# Designing a minibinder against a Corynebacterium DUF5318 protein

The starting design is an 88-residue helical minibinder that the model cannot place reliably on its target, a DUF5318 family protein (possibly one domain of it) from an unclassified Corynebacterium. All structures and binding effects here are computed, not measured.

Target: MSRSRVTVPLLPELLSDRARRALEIHHVGHDVGRARVLRQLRMGELRRRDICDAKPHLLHSADVLGDAVAGACPVCGRHRLRMIRWIHGVVLGEKSGTARNVREIRSVVDTFLDDADASADSQEMSIHTVEVCLGCKWNYLLAEDILRVQQ

Starting binder: MFEEFFTRDRSHLSPEAEIKKAISKMMRSFPRDDVDDEKDLERLKKFKKFLEDLLEQNDNSEELKKEVKKALKKVEKLIEKLEKQMKQ

The predicted pose of the binder on its target:
């Protein structure tokens, strides 16, 4: 039995050529902060209960909607990490604040572009990439991508 | 830690409000027909189990039970639709 595992791809790799040409992407990676938190845990400056605090809705969302990620949880060592992407944006309406998979990200962004052509307001959306451990409740925001339509 | 980043309002939601929010987010996150059918079926079945487990917790208000049953019917229809498509 084979279980699907993914590397965490950079957002531009998920987008259509149209989206990459039409959008400005501002990427905020949180690797340095993640490394610092994990070091503080190893040094006894933080406790597991301070960082392994994923709430039930995040855990269930990650279990149901997330993708298995290659590698062990940096806290508990179990192979129960999931990656989940959340989208936000006023133009997204009811889809704002929901979790989307790789294929949906492409479709949502293309729809965002179509809707942006019809609006006079500033057109922005964001995508948050989160890792969650189903075993110990470790969770961390790996990256934030802010997408704007180029003028 | 993650929750702090996504929460702008510092108001405290009740446990039932958190559950309703989770159900709503998961329902709105479920799929369009341009995704991997086998993986989406697996996800829908996990969501179904989550909803069934909630119904077994009879401490919940009648309002929450109504929301869970409504979501469960929708999830079952999605599973049936997807299974039918996968046989074609």
């Amino acid at each position: 039995m084979s279980r699907s595992r993914v590397t965490v791809p950079l957002l531009p790799e998920l987008l259509s050529d149209r989206a990459r040409r039409a959008l400005e992407i501002h990427h905020v990676g949180h690797d340095v902060g993640r490394a610092r938190v994990l070091r503080q845990l190893r040094m006894g400056e933080l406790r597991r209960r301070d960082i392994c605090d994923a709430k039930p809705h995040l855990l269930h969302s990650a279990d149901v909607l997330g993708d298995a990620v290659a590698g062990a949880c940096p806290v508990c060592g179990r192979h129960r990490l999931r990656m989940i992407r959340w989208i936000h944006g006023v133009v997204l309406g009811e889809k704002s604040g929901t979790a989307r998979n790789v294929r949906e990200i492409r479709s949502v962004v293309d729809t965002f572009l179509d809707d942006a052509d019809a609006s006079a307001d500033s057109q922005e959306m964001s995508i948050h990439t989160v890792e969650v451990c189903l075993g110990c409740k470790w969770n961390y925001l790996l990256a934030e991508d802010i997408l704007r339509v180029q003028q | 830690m993650f929750e702090e980043f996504f929460t702008r309002d510092r108001s405290h939601l009740s446990p039932e409000a958190e559950i309703k929010k989770a159900i709503s987010k998961m329902m709105r996150s479920f799929p369009r027909d341009d995704v991997d059918d086998e993986k989406d079926l697996e996800r829908l079945k996990k969501f179904k189990k989550f909803l069934e487990d909630l119904l077994e917790q009879n401490d919940n208000s009648e309002e929450l039970k109504k929301e869970v049953k409504k979501a469960l019917k929708k999830v079952e229809k999605l599973i049936e639709k997807l299974e039918k498509q996968m046989k074609q």

Every change is in the binder, and each mutant is built on and compared with the current lead, initially the starting design.

## 1. M26I

M26, in the first helix, has no assignable contacts yet. Computed binding goes up sharply with isoleucine, making this the current lead. I26 rests against target H60, S61, V64 and L65, where a compact, branched hydrophobe probably fits better than flexible methionine.

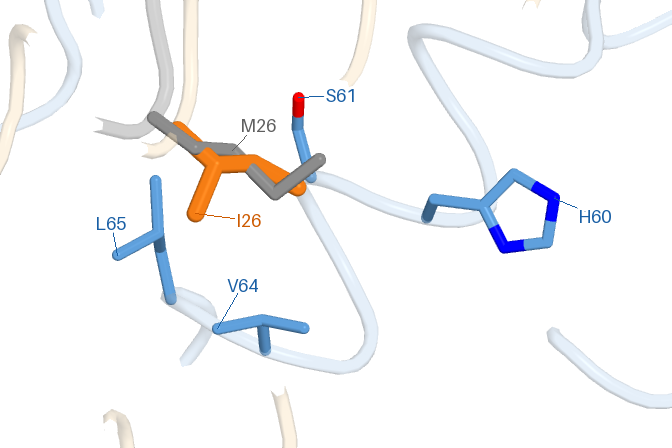
M26I near target H60, S61, V64 and L65, with the old side chain gray, the new one orange and target residues blue. These views use one predicted model apiece and draw its polar contacts as dashes; only those that persist from model to model count as bonds in the text.

## 2. M1G, F5Y, K25D, R43K

Loop residues M1 and F5 graze target D53 and H128, respectively. K25 meets target W86 and the G97 backbone, while R43, in the second helix, lies on V64 and L65.

The set is predicted to be advantageous and becomes the current lead. The binder shifts: G1 makes no lasting contact, Y5 lies against target H128 and L141, D25 hydrogen-bonds to H57 and the A99 backbone, and K43 keeps L65 while adding a D67 salt bridge and an N101 hydrogen bond. These polar pairings may help, though no change is isolated.

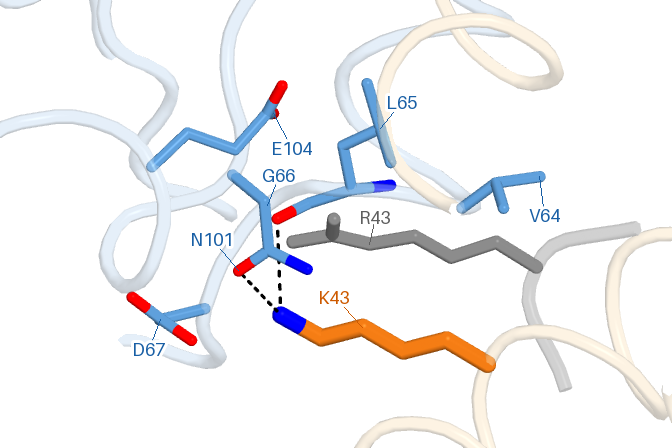
R43K near target V64, L65, D67 and N101.

## 3. P15M, D25H, K43V, F47I

P15 skims target P56, D25 bonds to H57, K43 pairs with D67, and F47 covers V64. This mutant is expected to be a much weaker binder. M15 and I47 contact P56 and V64, but in the shifted pose H25 moves to target W86 and V43 hardly reaches the surface. Losing the polar links plausibly explains it.

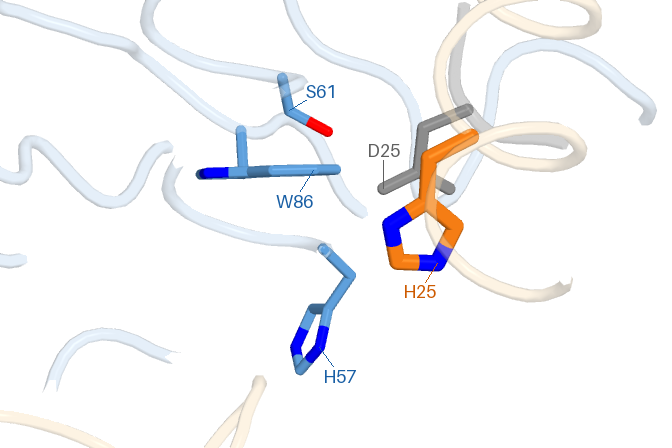
D25H near target H57, S61 and W86.

## 4. G1T, Y5M, R8E, E18Y

G1 and R8 have no regular partners, Y5 contacts target H128 and L141, and E18 lies along K55 and P56, bonding to the H57 backbone. Computed binding drops steeply, and the placement becomes uncertain. Tyrosine may be a poor substitute for an acid beside target K55.

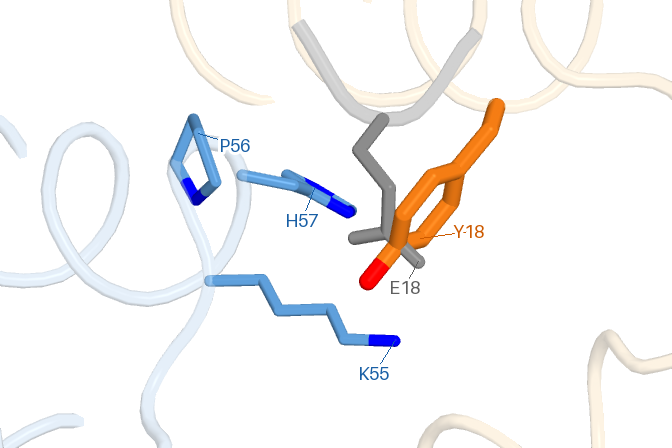
E18Y near target K55, P56 and H57.

## 5. K21L, A22V, I26F, R28S

Along the first helix, K21 and A22 touch target H57, I26 touches V64 and L65, and R28 lies against R100. By the model, this mutant is far less likely to bind. No reliable arrangement emerges, perhaps because larger side chains at 22 and 26 crowd the interface.

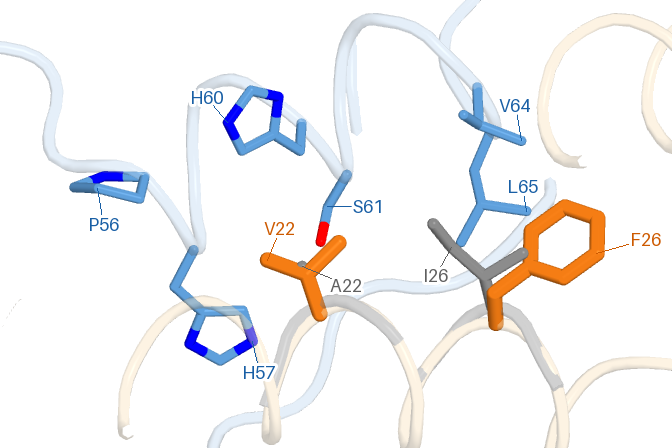
A22V and I26F near target H57, H60, V64 and L65.

## 6. R8H

Loop residue R8 has no persistent target partner. Histidine is predicted to be tolerated, without displacing the current lead. H8 also stays free, which probably explains the indifference.

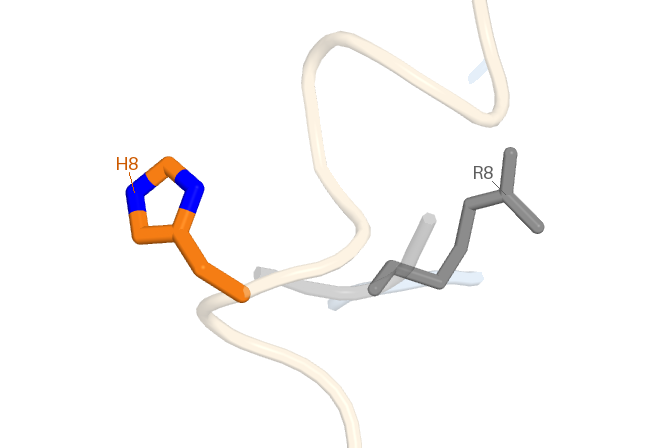
R8H, with no target residue close enough to show.

## 7. F2K, K21F, D25E

F2 brushes target H128, while K21 and D25 both engage H57. The combination is predicted to be severely damaging. As the binder shifts, K2 pairs with target D53 and F21 retains H57, but E25 bonds to W86 instead. The shorter aspartate may have the better reach for H57.

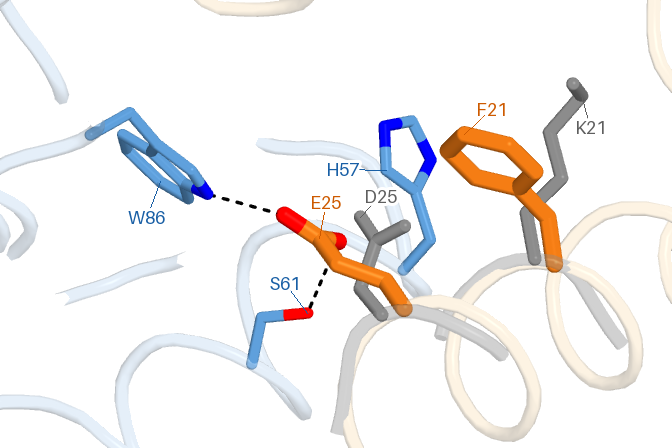
D25E and K21F near target H57, S61 and W86.

## 8. F2R, F47W, F50W

F2 lightly touches target H128, and F47 and F50 sit on V64 and H60. Computed binding falls a long way, leaving no dependable docking. Two tryptophans may be too bulky against this target helix.

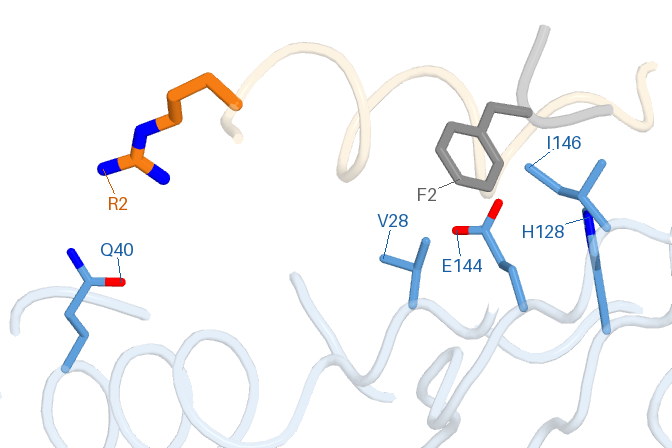
F2R near target H128, E144 and I146.

## 9. R28Y

R28 lies against target R100, putting like charges together. Computed binding is essentially unchanged, so the current lead stays. Y28 only grazes target R100 and E104, and relief from repulsion may offset the lost packing.

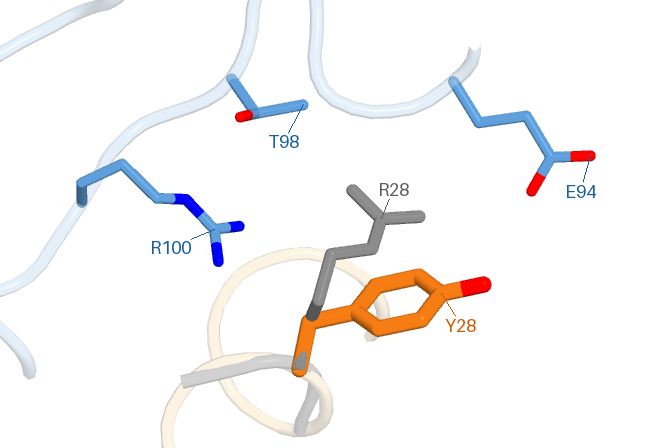
R28Y near target E94, T98 and R100.

## 10. E4R, R28K, S29T, K43S

E4 is free, R28 meets target R100, S29 hydrogen-bonds to R103 and E104, and K43 links to L65, D67 and N101. A weaker binder is expected. R4 gains a salt bridge to target D53, but K28 and T29 make only glancing contact, and S43 bonds just to the V64 backbone. The lost polar links probably outweigh the gains.

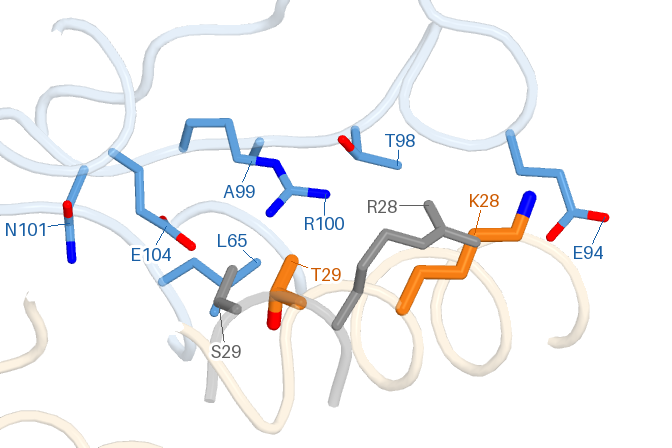
S29T and R28K near target L65, R100 and E104.

## 11. R8A, S29D, K46L

R8 is unengaged, S29 bonds to target E104, and K46 to the D63 backbone. The model finds binding much less likely and cannot settle on a placement. Aspartate could repel target E104, while leucine's side chain cannot hydrogen-bond.

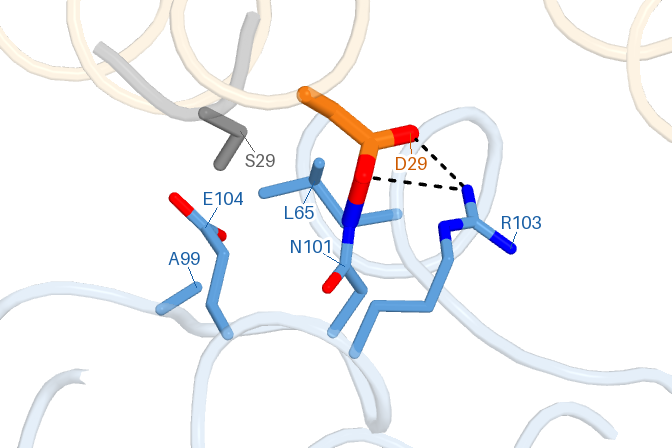
S29D near target L65, R103 and E104.

## 12. I19K

I19, in the first helix, just reaches target P56 and H60. Lysine is predicted to be damaging. K19 only brushes P56, and binder K43 and K46 lose their bonds to the target backbone. Isoleucine may support the binder's helix packing, since its direct contacts explain little.

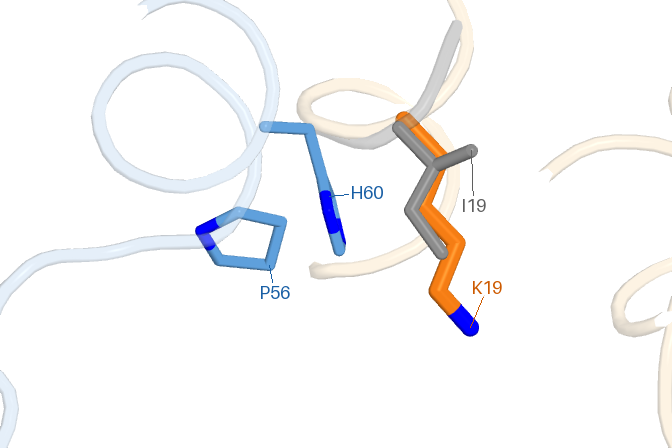
I19K near target P56 and H60.

## 13. G1S, K21L, K46E

G1 is free, K21 touches target H57, and K46 rests on D63. This mutant is expected to bind far more weakly. S1 bonds to target D53 and L21 keeps H57, but E46 scarcely meets D63, and binder D25 loses its T98 and A99 contacts. Repulsion between E46 and target D63 may contribute.

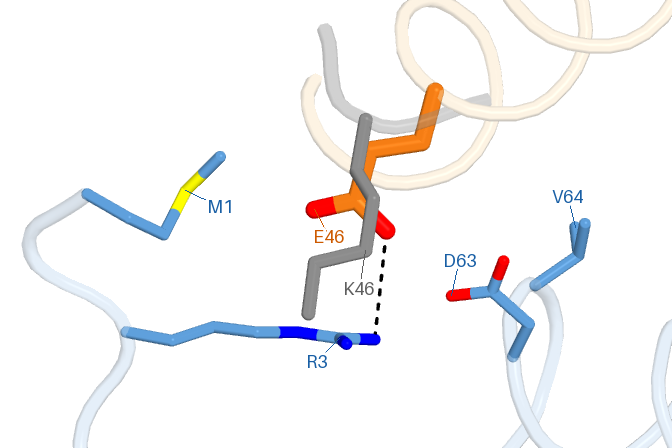
K46E near target D63 and V64.

## 14. D9E, A22G, F30Y, F50Y

D9 lacks a partner, while A22, F30 and F50 contact target H57, L65 and H60, respectively. Computed binding goes down heavily, with no trustworthy pose. Glycine may loosen the first helix, and the added hydroxyls may suit the nonpolar contacts poorly.

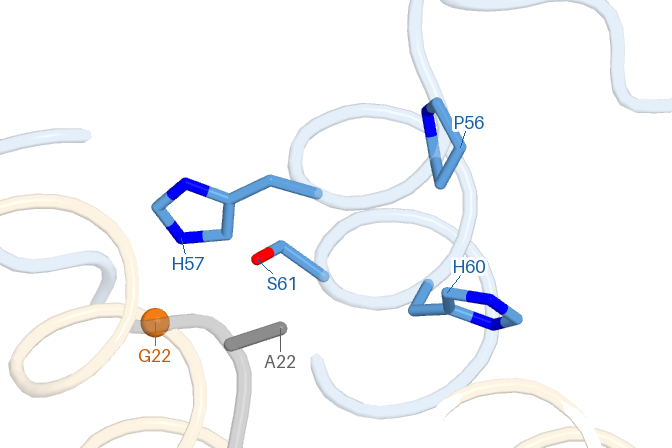
A22G near target P56, H57 and H60.

## 15. E4Q, D9E, F47L

E4 and D9 make no lasting contact, and F47 covers target V64. This mutant is less likely to bind, by the model. Q4 and E9 hydrogen-bond to the target's D50 backbone and H88, but L47 largely withdraws from V64. That packing may matter more than the new loop bonds.

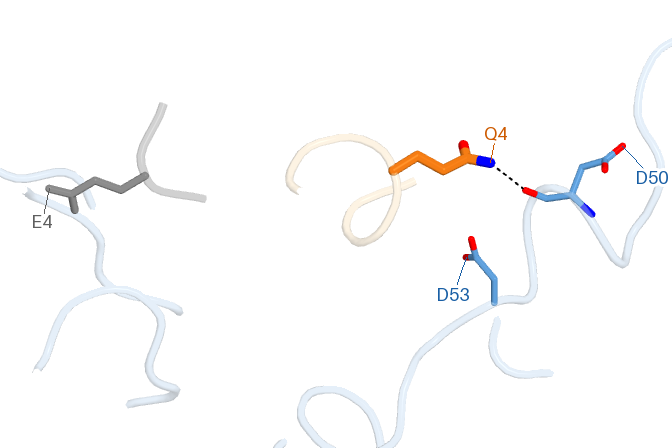
E4Q near target D50 and D53.

## 16. G1Y, E4F, Y5N, K46N

G1 and E4 are free, Y5 lies on target H128 and L141, and K46 bonds to D63. Computed binding goes down. In a shifted pose, Y1 and F4 reach target Y140 and L141, while N5 makes only faint contact and N46 lets go. The new aromatic contacts apparently fail to compensate.

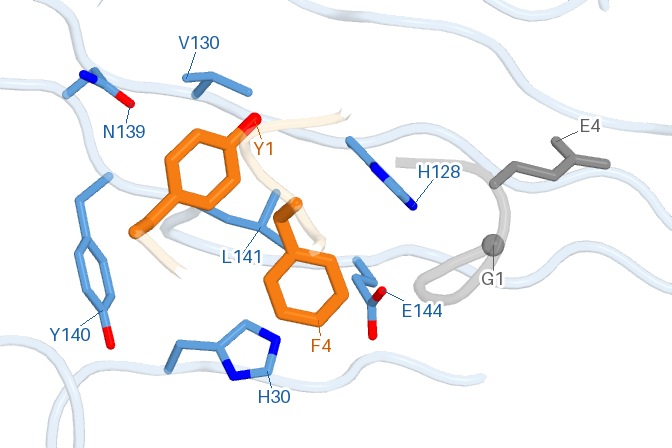
G1Y and E4F near target H128, Y140 and L141.

## 17. V35D, K39D, F50M

Loop residue V35 and second-helix K39 have no regular partners, and F50 contacts target H60. This mutant is expected to be a stronger binder and becomes the current lead. The pose shifts: D35 stays free, D39 forms a salt bridge with target R103, and M50 spans H60 and V64. Binder R28 leaves target R100 for the E94 and S96 backbones. Better charge matching and methionine's flexibility may both help.

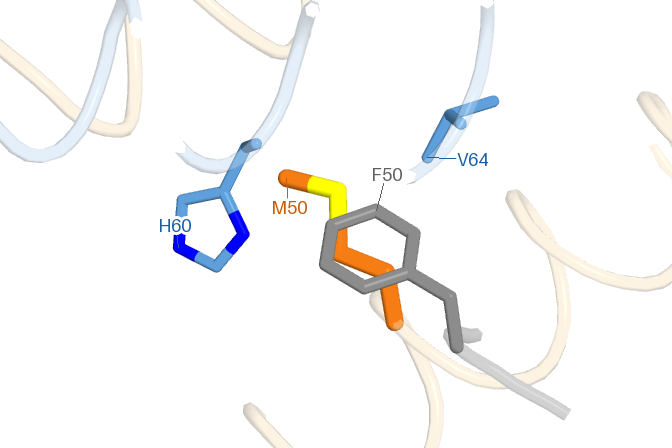
F50M near target H60 and V64.

## 18. F6Y, S11Y, K43W, F47W

F6 contacts target H128 and V130, S11 is free, K43 lies on L65 near R103, and F47 sits on V64. The set is predicted to be highly damaging, and no clear placement survives. Tryptophans may overcrowd the target's V64/L65 patch.

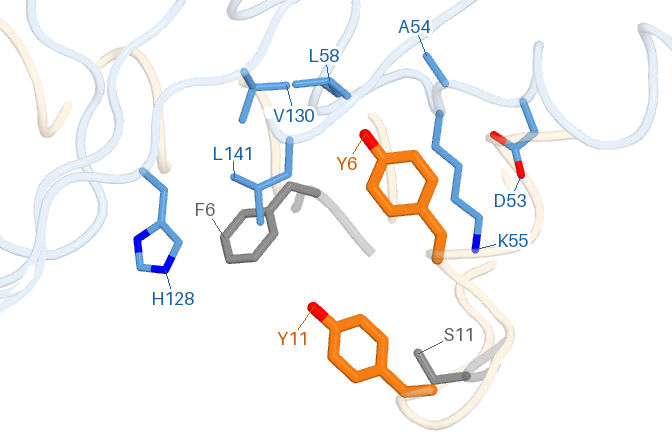
F6Y and S11Y near target D53, H128 and V130.

## What this target wants

Mutant 17 is the best design overall, carrying M1G, F5Y, K25D, M26I, V35D, K39D, R43K and F50M. It has a confidently modelled interface and is predicted to bind far better than the start.

Final binder: GFEEYFTRDRSHLSPEAEIKKAISDIMRSFPRDDDDDEDDLEKLKKFKKMLEDLLEQNDNSEELKKEVKKALKKVEKLIEKLEKQMKQ

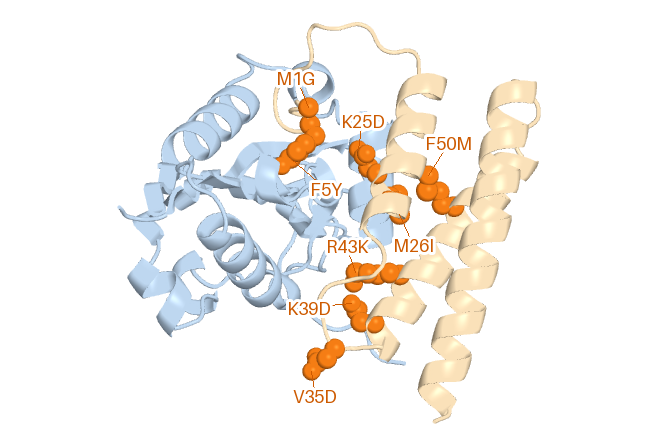
The final complex, with the target pale blue, the binder pale orange and changed side chains as orange spheres.

The predictions favor moderately sized hydrophobes on the target's H60, V64 and L65 surface: binder I26, F30, F47 and M50, flanked by K43 and K46. Only I26 shows a predicted gain on its own. Around target H57, they favor small A22 and hydrogen bonds from E18 and D25. Aromatic Y5 and F6 cover target W86, H88, H128 and V130.

Complementary charges complete the modelled interface. Binder D33 pairs with target K95 and R100, D36 and D39 with R103, R32 with E104, and R8 with D53. Positions 8 and 28 each tolerated a substitution in an earlier lead, but both make new contacts in the final pose.

The predictions argue against lysine at 19. More tentatively, since these changes came in groups, they disfavor extra bulk at 22, 26, 47 and 50, replacing D25 or F47, acids at 29 or 46, and trading helix contacts for new ones near the binder's N-terminus.